# Editing a nanobody against a flavodoxin domain-containing protein

The starting design was a 125-residue nanobody that had no reliable placement on its target, a flavodoxin domain-containing protein from a Bacillota bacterium. All structures and binding effects described here were inferred by computation, not observed in experiments.

Target sequence: MKTLVIFESKYGSTEKYATDIAKRVDGDLCPFKKVKWKNIHDYDIIVFGSYIRGGKIQKIDDFLQHWEEMKDKAVLLFATGMGMANKESRENLIQTNVLGDYHLRFYQFRGSFDFSKLNFMDRLMFAQSLKFMEAHPELAGGNPQDISWVKDNPIEVYDNEKVDRVVNVIQEIKLGEASK

Starting nanobody: EVQLQASGGGFVQPGGSLRLSCAASGYTFSRYSMGWFRQAPGKEREFVSAIKNDEGGSTYYADSVKGRFTISRDNSKNTVYLQMNSLRAEDTATYYCAPIPGSLSQLLQFGGLYWGQGTQVTVSS

Co-folded model of the target and the binder:
Amino acid sequence: MKTLVIFESKYGSTEKYATDIAKRVDGDLCPFKKVKWKNIHDYDIIVFGSYIRGGKIQKIDDFLQHWEEMKDKAVLLFATGMGMANKESRENLIQTNVLGDYHLRFYQFRGSFDFSKLNFMDRLMFAQSLKFMEAHPELAGGNPQDISWVKDNPIEVYDNEKVDRVVNVIQEIKLGEASK
Amino acid sequence: EVQLQASGGGFVQPGGSLRLSCAASGYTFSRYSMGWFRQAPGKEREFVSAIKNDEGGSTYYADSVKGRFTISRDNSKNTVYLQMNSLRAEDTATYYCAPIPGSLSQLLQFGGLYWGQGTQVTVSS
């Protein structure tokens, strides 16, 4: 069985997860914008990894436009985000991104965050947003001390256990087909 | 990708009116409060108005615009509006719209907030 791992990444966390999964399952790795959809029929297992922005999994609508070409395949989706990865946030993501209409497995990964590594426009916009949240707690609901702390303290996260689970599910799919 | 398109700016005489629009895409518009901000040449960007994403649609205004400006939103069109009446010379600025995260977690989930391209409002006397 052949695996294709597709990723959409802005600051590298999603790409790192996708690269790891592709290596461990001996799959092909492809950035989303370089996917040749006519070749999707060569694969039995599709993994799509992307990042969450504002509750929306980036490129998810574009990916799901190709569902008819993938509906007979095993499809795994992972989304990398900075928020709490719990049952409530998972259900909110499923609902917001309309994932329940599709026969796919969905996983939520945590991403790393480093203010100093943001590009110029994102850094400027993030800094202005932090200043606003500190000045207007009634609107933004943030704790000013936590907000100030994140500017100086990178959040380094890599969910090894969740990567292991995705890899194991892919290997089980391969073994299940072989045992039939 | 997140996109915020502010429009409706222009030249207007003191006492006139303008209506700004901001079309948003690439994120879940209805889950975020929305704000209008402005920046005059040589000044820091300042808060103008906000409308919350709650069921009441609570609105907030800077003191300098209260009673003259009205914010509203249409979630079916992913659009926030700013009706500006009784315009004054000091309202001259580039106006920006942006989502307002309700928590640090929401801010981090945005991965850097976008203010979009602004729209110029010039009140000349």

Residues are numbered sequentially along each chain, not by an antibody scheme. Each design was built on and compared with the reference, the best design up to that point.

## Leu107Val

Leu107Val, in the binder's CDR3 loop, was predicted to be tolerated. The valine lay against target Phe126 and Met133, a reasonable setting for a hydrophobic side chain, but the start offered no dependable contacts for comparison. The starting design remained the reference.

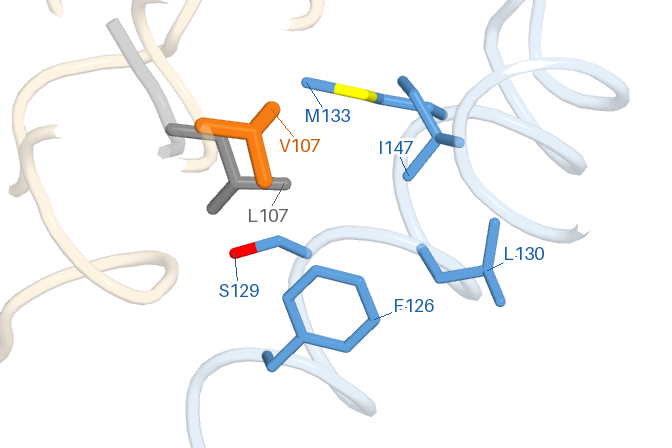
Leu107Val, with the old side chain in gray, the new one in orange, and target residues including Phe126 and Met133 in blue. Here and below, any dashes link polar atoms that lie close in one sampled model; the text goes by what most predictions agree on, which may be fewer bonds.

## Ser33Asn, Gly102Ser and Leu113Met

Ser33Asn in CDR1, with Gly102Ser and Leu113Met in CDR3, was favored by the calculation. A defined pose emerged, in which Asn33 hydrogen-bonded to the backbone of target Leu139 and Ser102 brushed the target from Leu139 to Gly142. Binder Met113 rested on target Ser129 and Phe132, while its backbone hydrogen-bonded to target Met125 and Ser129.

Asparagine's amide suits an exposed backbone, and flexible methionine can mold to a helix surface, although no edit could be credited alone. All three were carried forward.

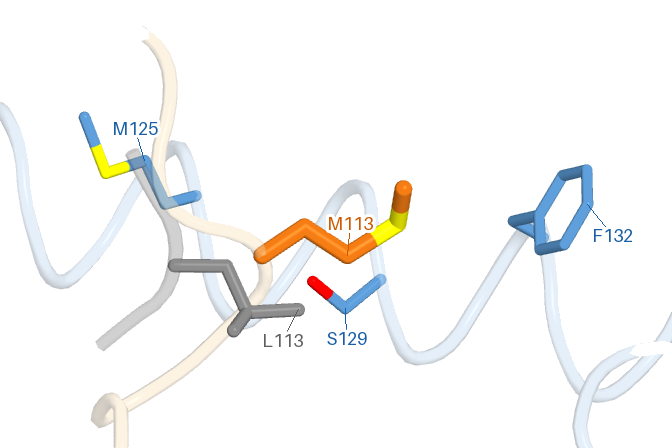
Leu113Met beside target Met125, Ser129 and Phe132.

## Thr28Val, Gln106Arg and Phe110Gly

Combining Thr28Val in CDR1 with Gln106Arg and Phe110Gly in CDR3 left the prediction essentially unchanged. Val28 kept a backbone hydrogen bond with target Gly54 but lacked threonine's side-chain bond. Binder position 106 made no lasting contact either way, and Gly110 gave up the ring's packing on target Arg53 and Gly54. New contacts elsewhere, including binder Pro101 on target Met133, may have offset the losses. The edits were not kept.

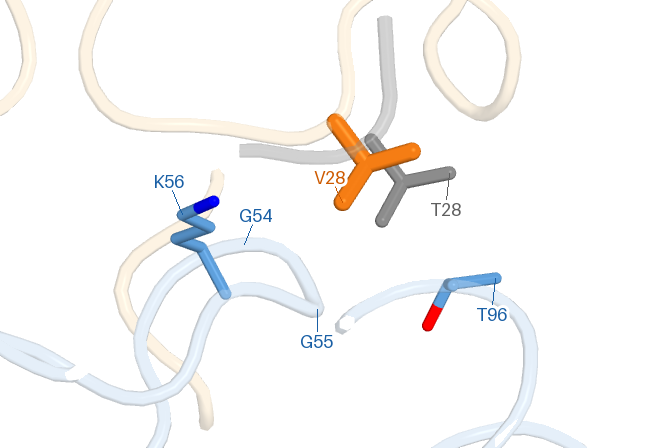
Thr28Val with target Gly54, Gly55, Lys56 and Thr96.

## Gly26Ser, Leu104Phe and Leu108Ala

Gly26Ser in CDR1, together with Leu104Phe and Leu108Ala in CDR3, was predicted to be severely damaging. The binder no longer had a credible pose. In the reference, Gly26 had hydrogen-bonded to target Gln58, Leu104 had touched target Ile147, and Leu108 had nestled among target Met82, Phe113, Phe126 and Val150. Enlarging one leucine and truncating the other plausibly spoiled this hydrophobic fit. The reference stood.

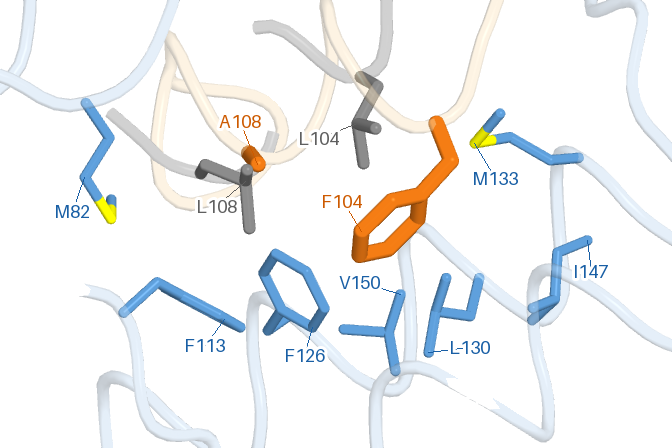
Leu104Phe and Leu108Ala among target Met82, Phe113, Phe126, Ile147 and Val150.

## Ser103Tyr, Phe110Trp and Gly112Leu

The CDR3 edits Ser103Tyr, Phe110Trp and Gly112Leu were strongly disfavored by the calculation. Previously, Ser103 had grazed target Met133, Phe110 had leaned on target Arg53 and Gly54, and Gly112 had skimmed the target helix around Met125. All three edits added bulk, but without a trustworthy new pose, the contacts could not identify the cause. None was retained.

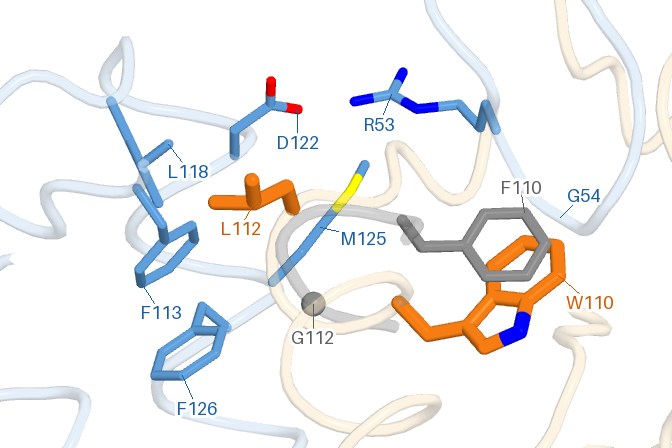
Gly112Leu and Phe110Trp, laid onto the earlier design's pose, near target Arg53, Gly54, Met125 and Phe126.

## Ile100Tyr, Leu104Phe and Gly111Ala

With Ile100Tyr, Leu104Phe and Gly111Ala in CDR3, predicted binding fell sharply, and the placement became uncertain. Ile100 had packed against target Phe132, while Gly111 had lain close to target Phe113, Leu118, Asp122 and Phe126, perhaps with little room for a side chain. Leu104Phe had now appeared in two heavily disfavored designs, which cast suspicion on it without isolating it. The reference was unchanged.

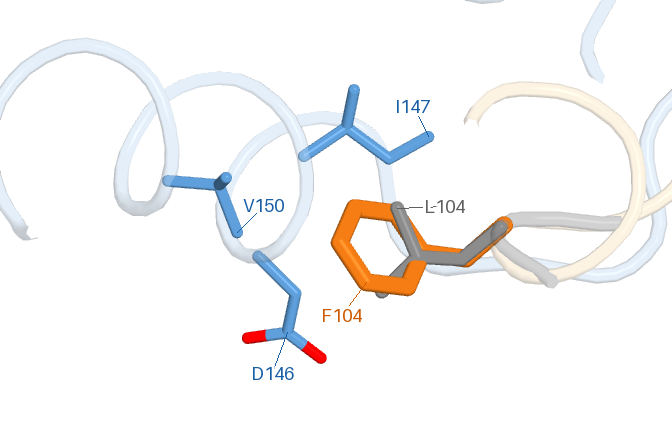
Leu104Phe next to target Asp146, Ile147 and Val150.

## Tyr27Phe, Ile100Ala and Ser102Pro

Tyr27Phe in CDR1, plus Ile100Ala and Ser102Pro in CDR3, was predicted to be highly damaging. No dependable pose remained. Binder position 27, formerly against target Gly54, lost only a hydroxyl, whereas Ala100 lacked most of the side chain that had met target Phe132. Proline, which restricts the backbone and has no amide hydrogen, may also have distorted the loop beside target Gly141. The design was set aside.

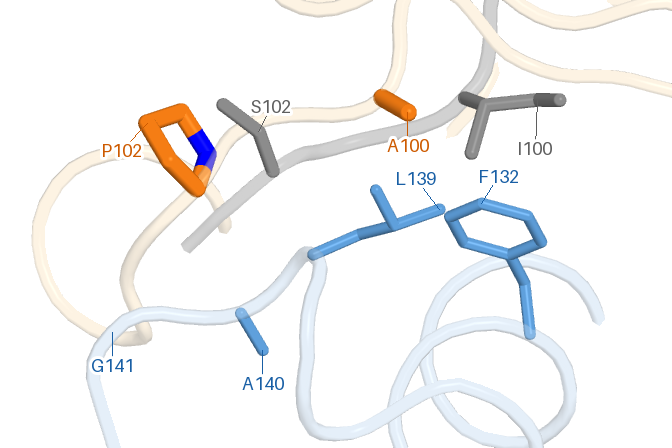
Ser102Pro and Ile100Ala with target Phe132, Leu139, Ala140 and Gly141.

## Gly26Asp, Thr28Val and Gln109Asp

Gly26Asp and Thr28Val in CDR1, joined by Gln109Asp in CDR3, were predicted to be advantageous. Gln109 had only skirted the target around Gly54, but Asp109 hydrogen-bonded to that glycine's backbone through both its own backbone and its side chain. Asp26 lost the bond to target Gln58, and Val28 made only light contact with target Gly54.

A short carboxylate is a good acceptor for backbone amides, so Asp109 was a plausible contributor, though it was not tested alone. This design became the reference.

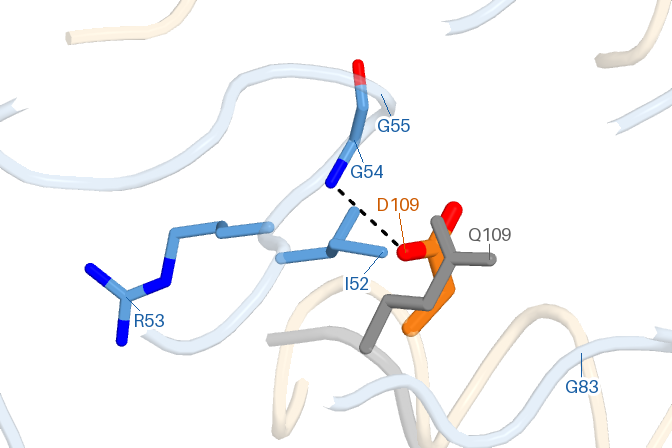
Gln109Asp beside target Ile52, Arg53, Gly54, Gly55 and Gly83.

## Tyr27Leu

On its own, Tyr27Leu in CDR1 was favored by the calculation. Tyrosine had covered target Gly54 and Gly55, whereas leucine met only Gly54. Elsewhere, binder Glu1 gained a salt bridge with target Lys10, and binder Ser103 lost a backbone bond with target Ala140. The smaller side chain may have let the binder settle differently, but its own contacts did not explain the gain. Leu27 was adopted.

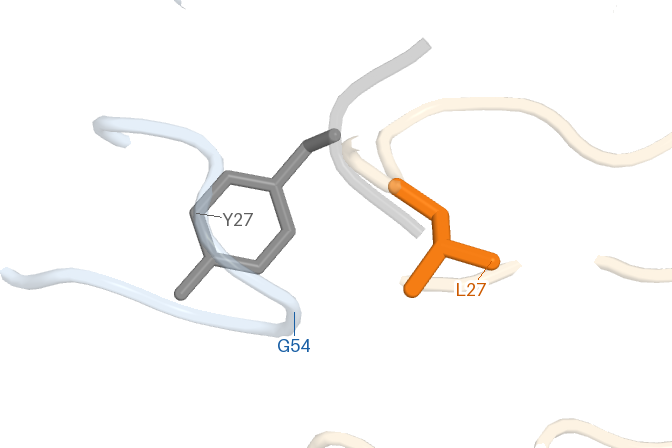
Tyr27Leu at target Gly54, with the old binder laid onto the new pose.

## Arg31Gly, Tyr32Phe and Gly112Phe

Arg31Gly and Tyr32Phe in CDR1, along with Gly112Phe in CDR3, improved predicted binding. Where Gly112 had scarcely reached the target, Phe112 packed against its Asp122, Met125 and Phe126. Phe32 kept tyrosine's contact with target Gly54, and Gly31 gave up a hydrogen bond to target Asn92. Covering a largely hydrophobic helix face with a ring may have outweighed that loss and the loss of binder Glu1's salt bridges. All three edits entered the reference.

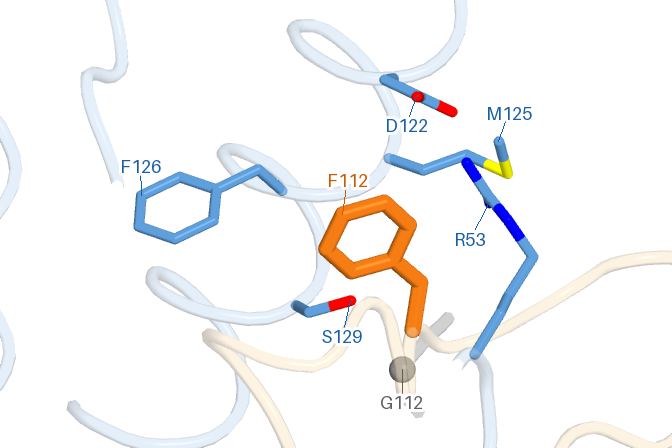
Gly112Phe with target Arg53, Asp122, Met125, Phe126 and Ser129.

## Ser102Tyr, Met113Asp and Tyr114Asn

The design carrying Ser102Tyr, Met113Asp and Tyr114Asn in CDR3 was heavily disfavored and could not be placed reliably. Ser102 had shared a backbone hydrogen bond with target Gly141, Met113 had lain on target Ser129 and Phe132, and Tyr114 had bonded to target Arg53 while touching target Met125. Short polar replacements at binder positions 113 and 114 probably suited the nonpolar surfaces poorly. The edits were dropped.

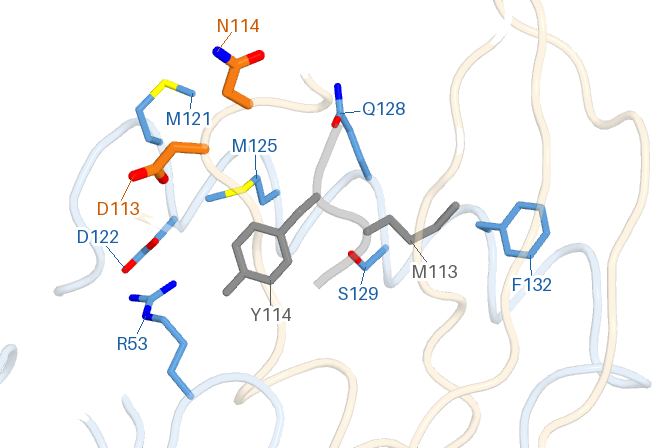
Met113Asp and Tyr114Asn, laid onto the earlier design's pose, near target Arg53, Met125, Ser129 and Phe132.

## Leu27Tyr

Leu27Tyr, which restored the original CDR1 residue, was predicted to be damaging. Both side chains rested on target Gly54, so the contacts gave no explanation. Still, single edits in both directions now agreed on a preference for leucine, which stayed in the reference.

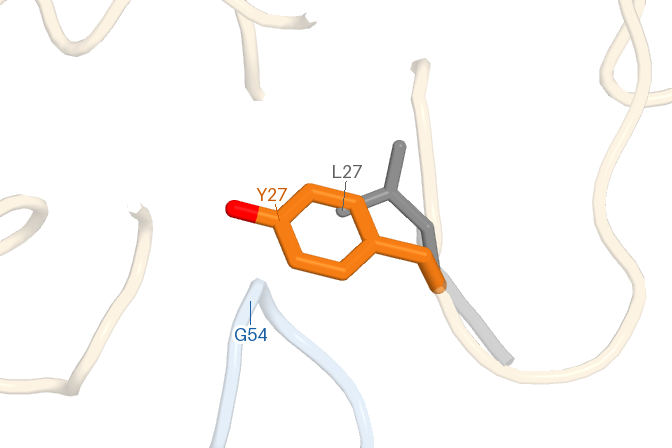
Leu27Tyr at target Gly54.

## Val28Trp, Leu107Glu and Phe112Met

Val28Trp in CDR1, with Leu107Glu and Phe112Met in CDR3, caused a large drop in predicted binding. Trp28 preserved the backbone bond with target Gly54 and reached target Asn92. Glu107 gained a hydrogen bond to target Ser129 but put a charge where leucine had met target Phe126 and Met133, while Met112 lost contact with that phenylalanine. Burying a carboxylate likely cost more than the new bond returned, although the effects were not separated. The reference held.

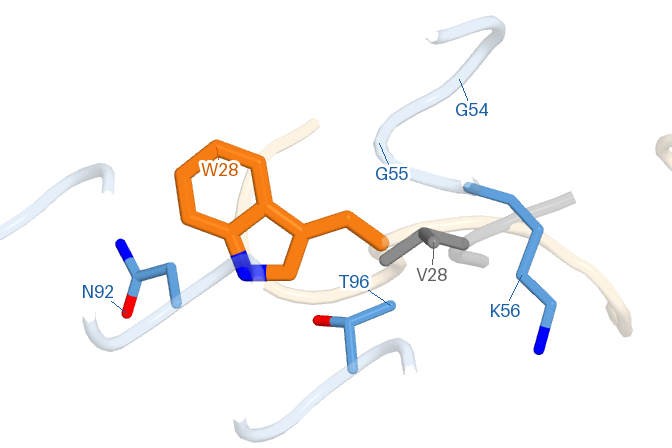
Val28Trp among target Gly54, Gly55, Lys56, Asn92 and Thr96.

## Asp26Gly, Ser102Thr and Phe112Ser

Asp26Gly in CDR1, combined with Ser102Thr and Phe112Ser in CDR3, was predicted to be very damaging. Binder position 26 stayed peripheral, but Thr102 lost the backbone bond with target Gly141. Ser112 hydrogen-bonded to target Asp122 yet no longer reached target Phe126, and binder Asp109 lost its backbone bond with target Gly54. Reduced nonpolar coverage and poorer backbone pairing may both have mattered. Nothing was carried forward.

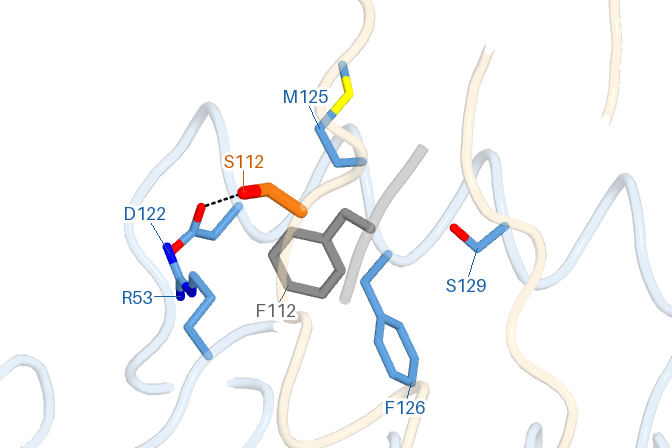
Phe112Ser near target Asp122, Met125 and Phe126.

## Val28Tyr, Lys52Asp and Phe110Tyr

Val28Tyr in CDR1, Lys52Asp in CDR2 and Phe110Tyr in CDR3 were together strongly disfavored by the calculation. Tyr28 kept most of valine's contacts, and Tyr110 stayed on target Tyr11, Tyr51 and Arg53 while adding target Phe113. Asp52 lost both lysine's hydrogen bond to the backbone of target Glu138 and its packing on target Leu139. Shortening that side chain and reversing its charge near a glutamate was a plausible cause, though the tyrosines could have contributed. The reference was retained.

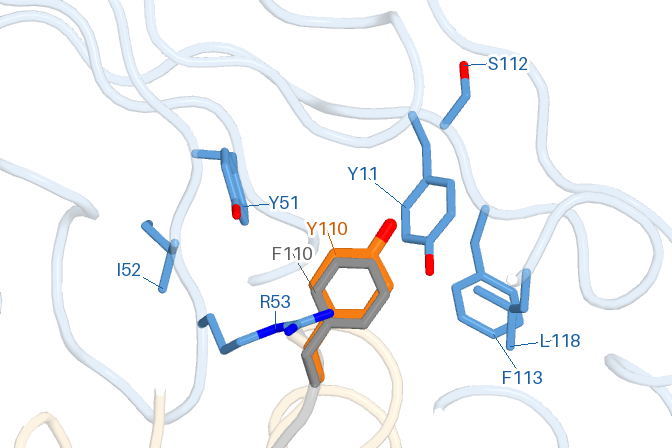
Phe110Tyr with target Tyr11, Tyr51, Arg53 and Phe113.

## The resulting nanobody

The best design was the one produced by Arg31Gly, Tyr32Phe and Gly112Phe. It also inherited Gly26Asp, Tyr27Leu, Thr28Val, Ser33Asn, Gly102Ser, Gln109Asp and Leu113Met. The calculation favored it over the start by a wide margin and modelled its interface with confidence.

Final sequence: EVQLQASGGGFVQPGGSLRLSCAASDLVFSGFNMGWFRQAPGKEREFVSAIKNDEGGSTYYADSVKGRFTISRDNSKNTVYLQMNSLRAEDTATYYCAPIPSSLSQLLDFGFMYWGQGTQVTVSS

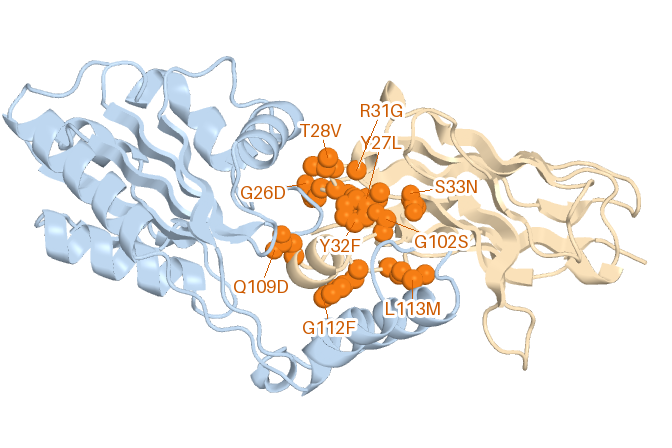
The whole final complex, with the target in pale blue, the binder in pale orange, and side chains that differ from the start as orange spheres.

## What this target wants from a binder

The predictions favored a hydrophobic CDR3 spread over the target's helices: Ile100 and Met113 on target Phe132, Leu107 and Phe112 around target Phe126, Leu104 on target Ile147 and Val150, and Leu108 on target Met82 and Phe113. Binder Phe110 added aromatic packing against target Tyr11 and Tyr51.

They also favored hydrogen bonds to the target's backbone, from binder Val28 and Asp109 to Gly54, binder Asn33 to Leu139, binder Lys52 to Glu138, and binder Ser102 to Gly141. Leucine over tyrosine at binder position 27 was the best-isolated preference.

The cautions all came from combined edits and were therefore less certain. The predictions disfavored binders with acidic residues at 52, 107 or 113, phenylalanine at 104, alanine at 100 or 108, a replacement for Ser102, or a smaller side chain in place of Phe112.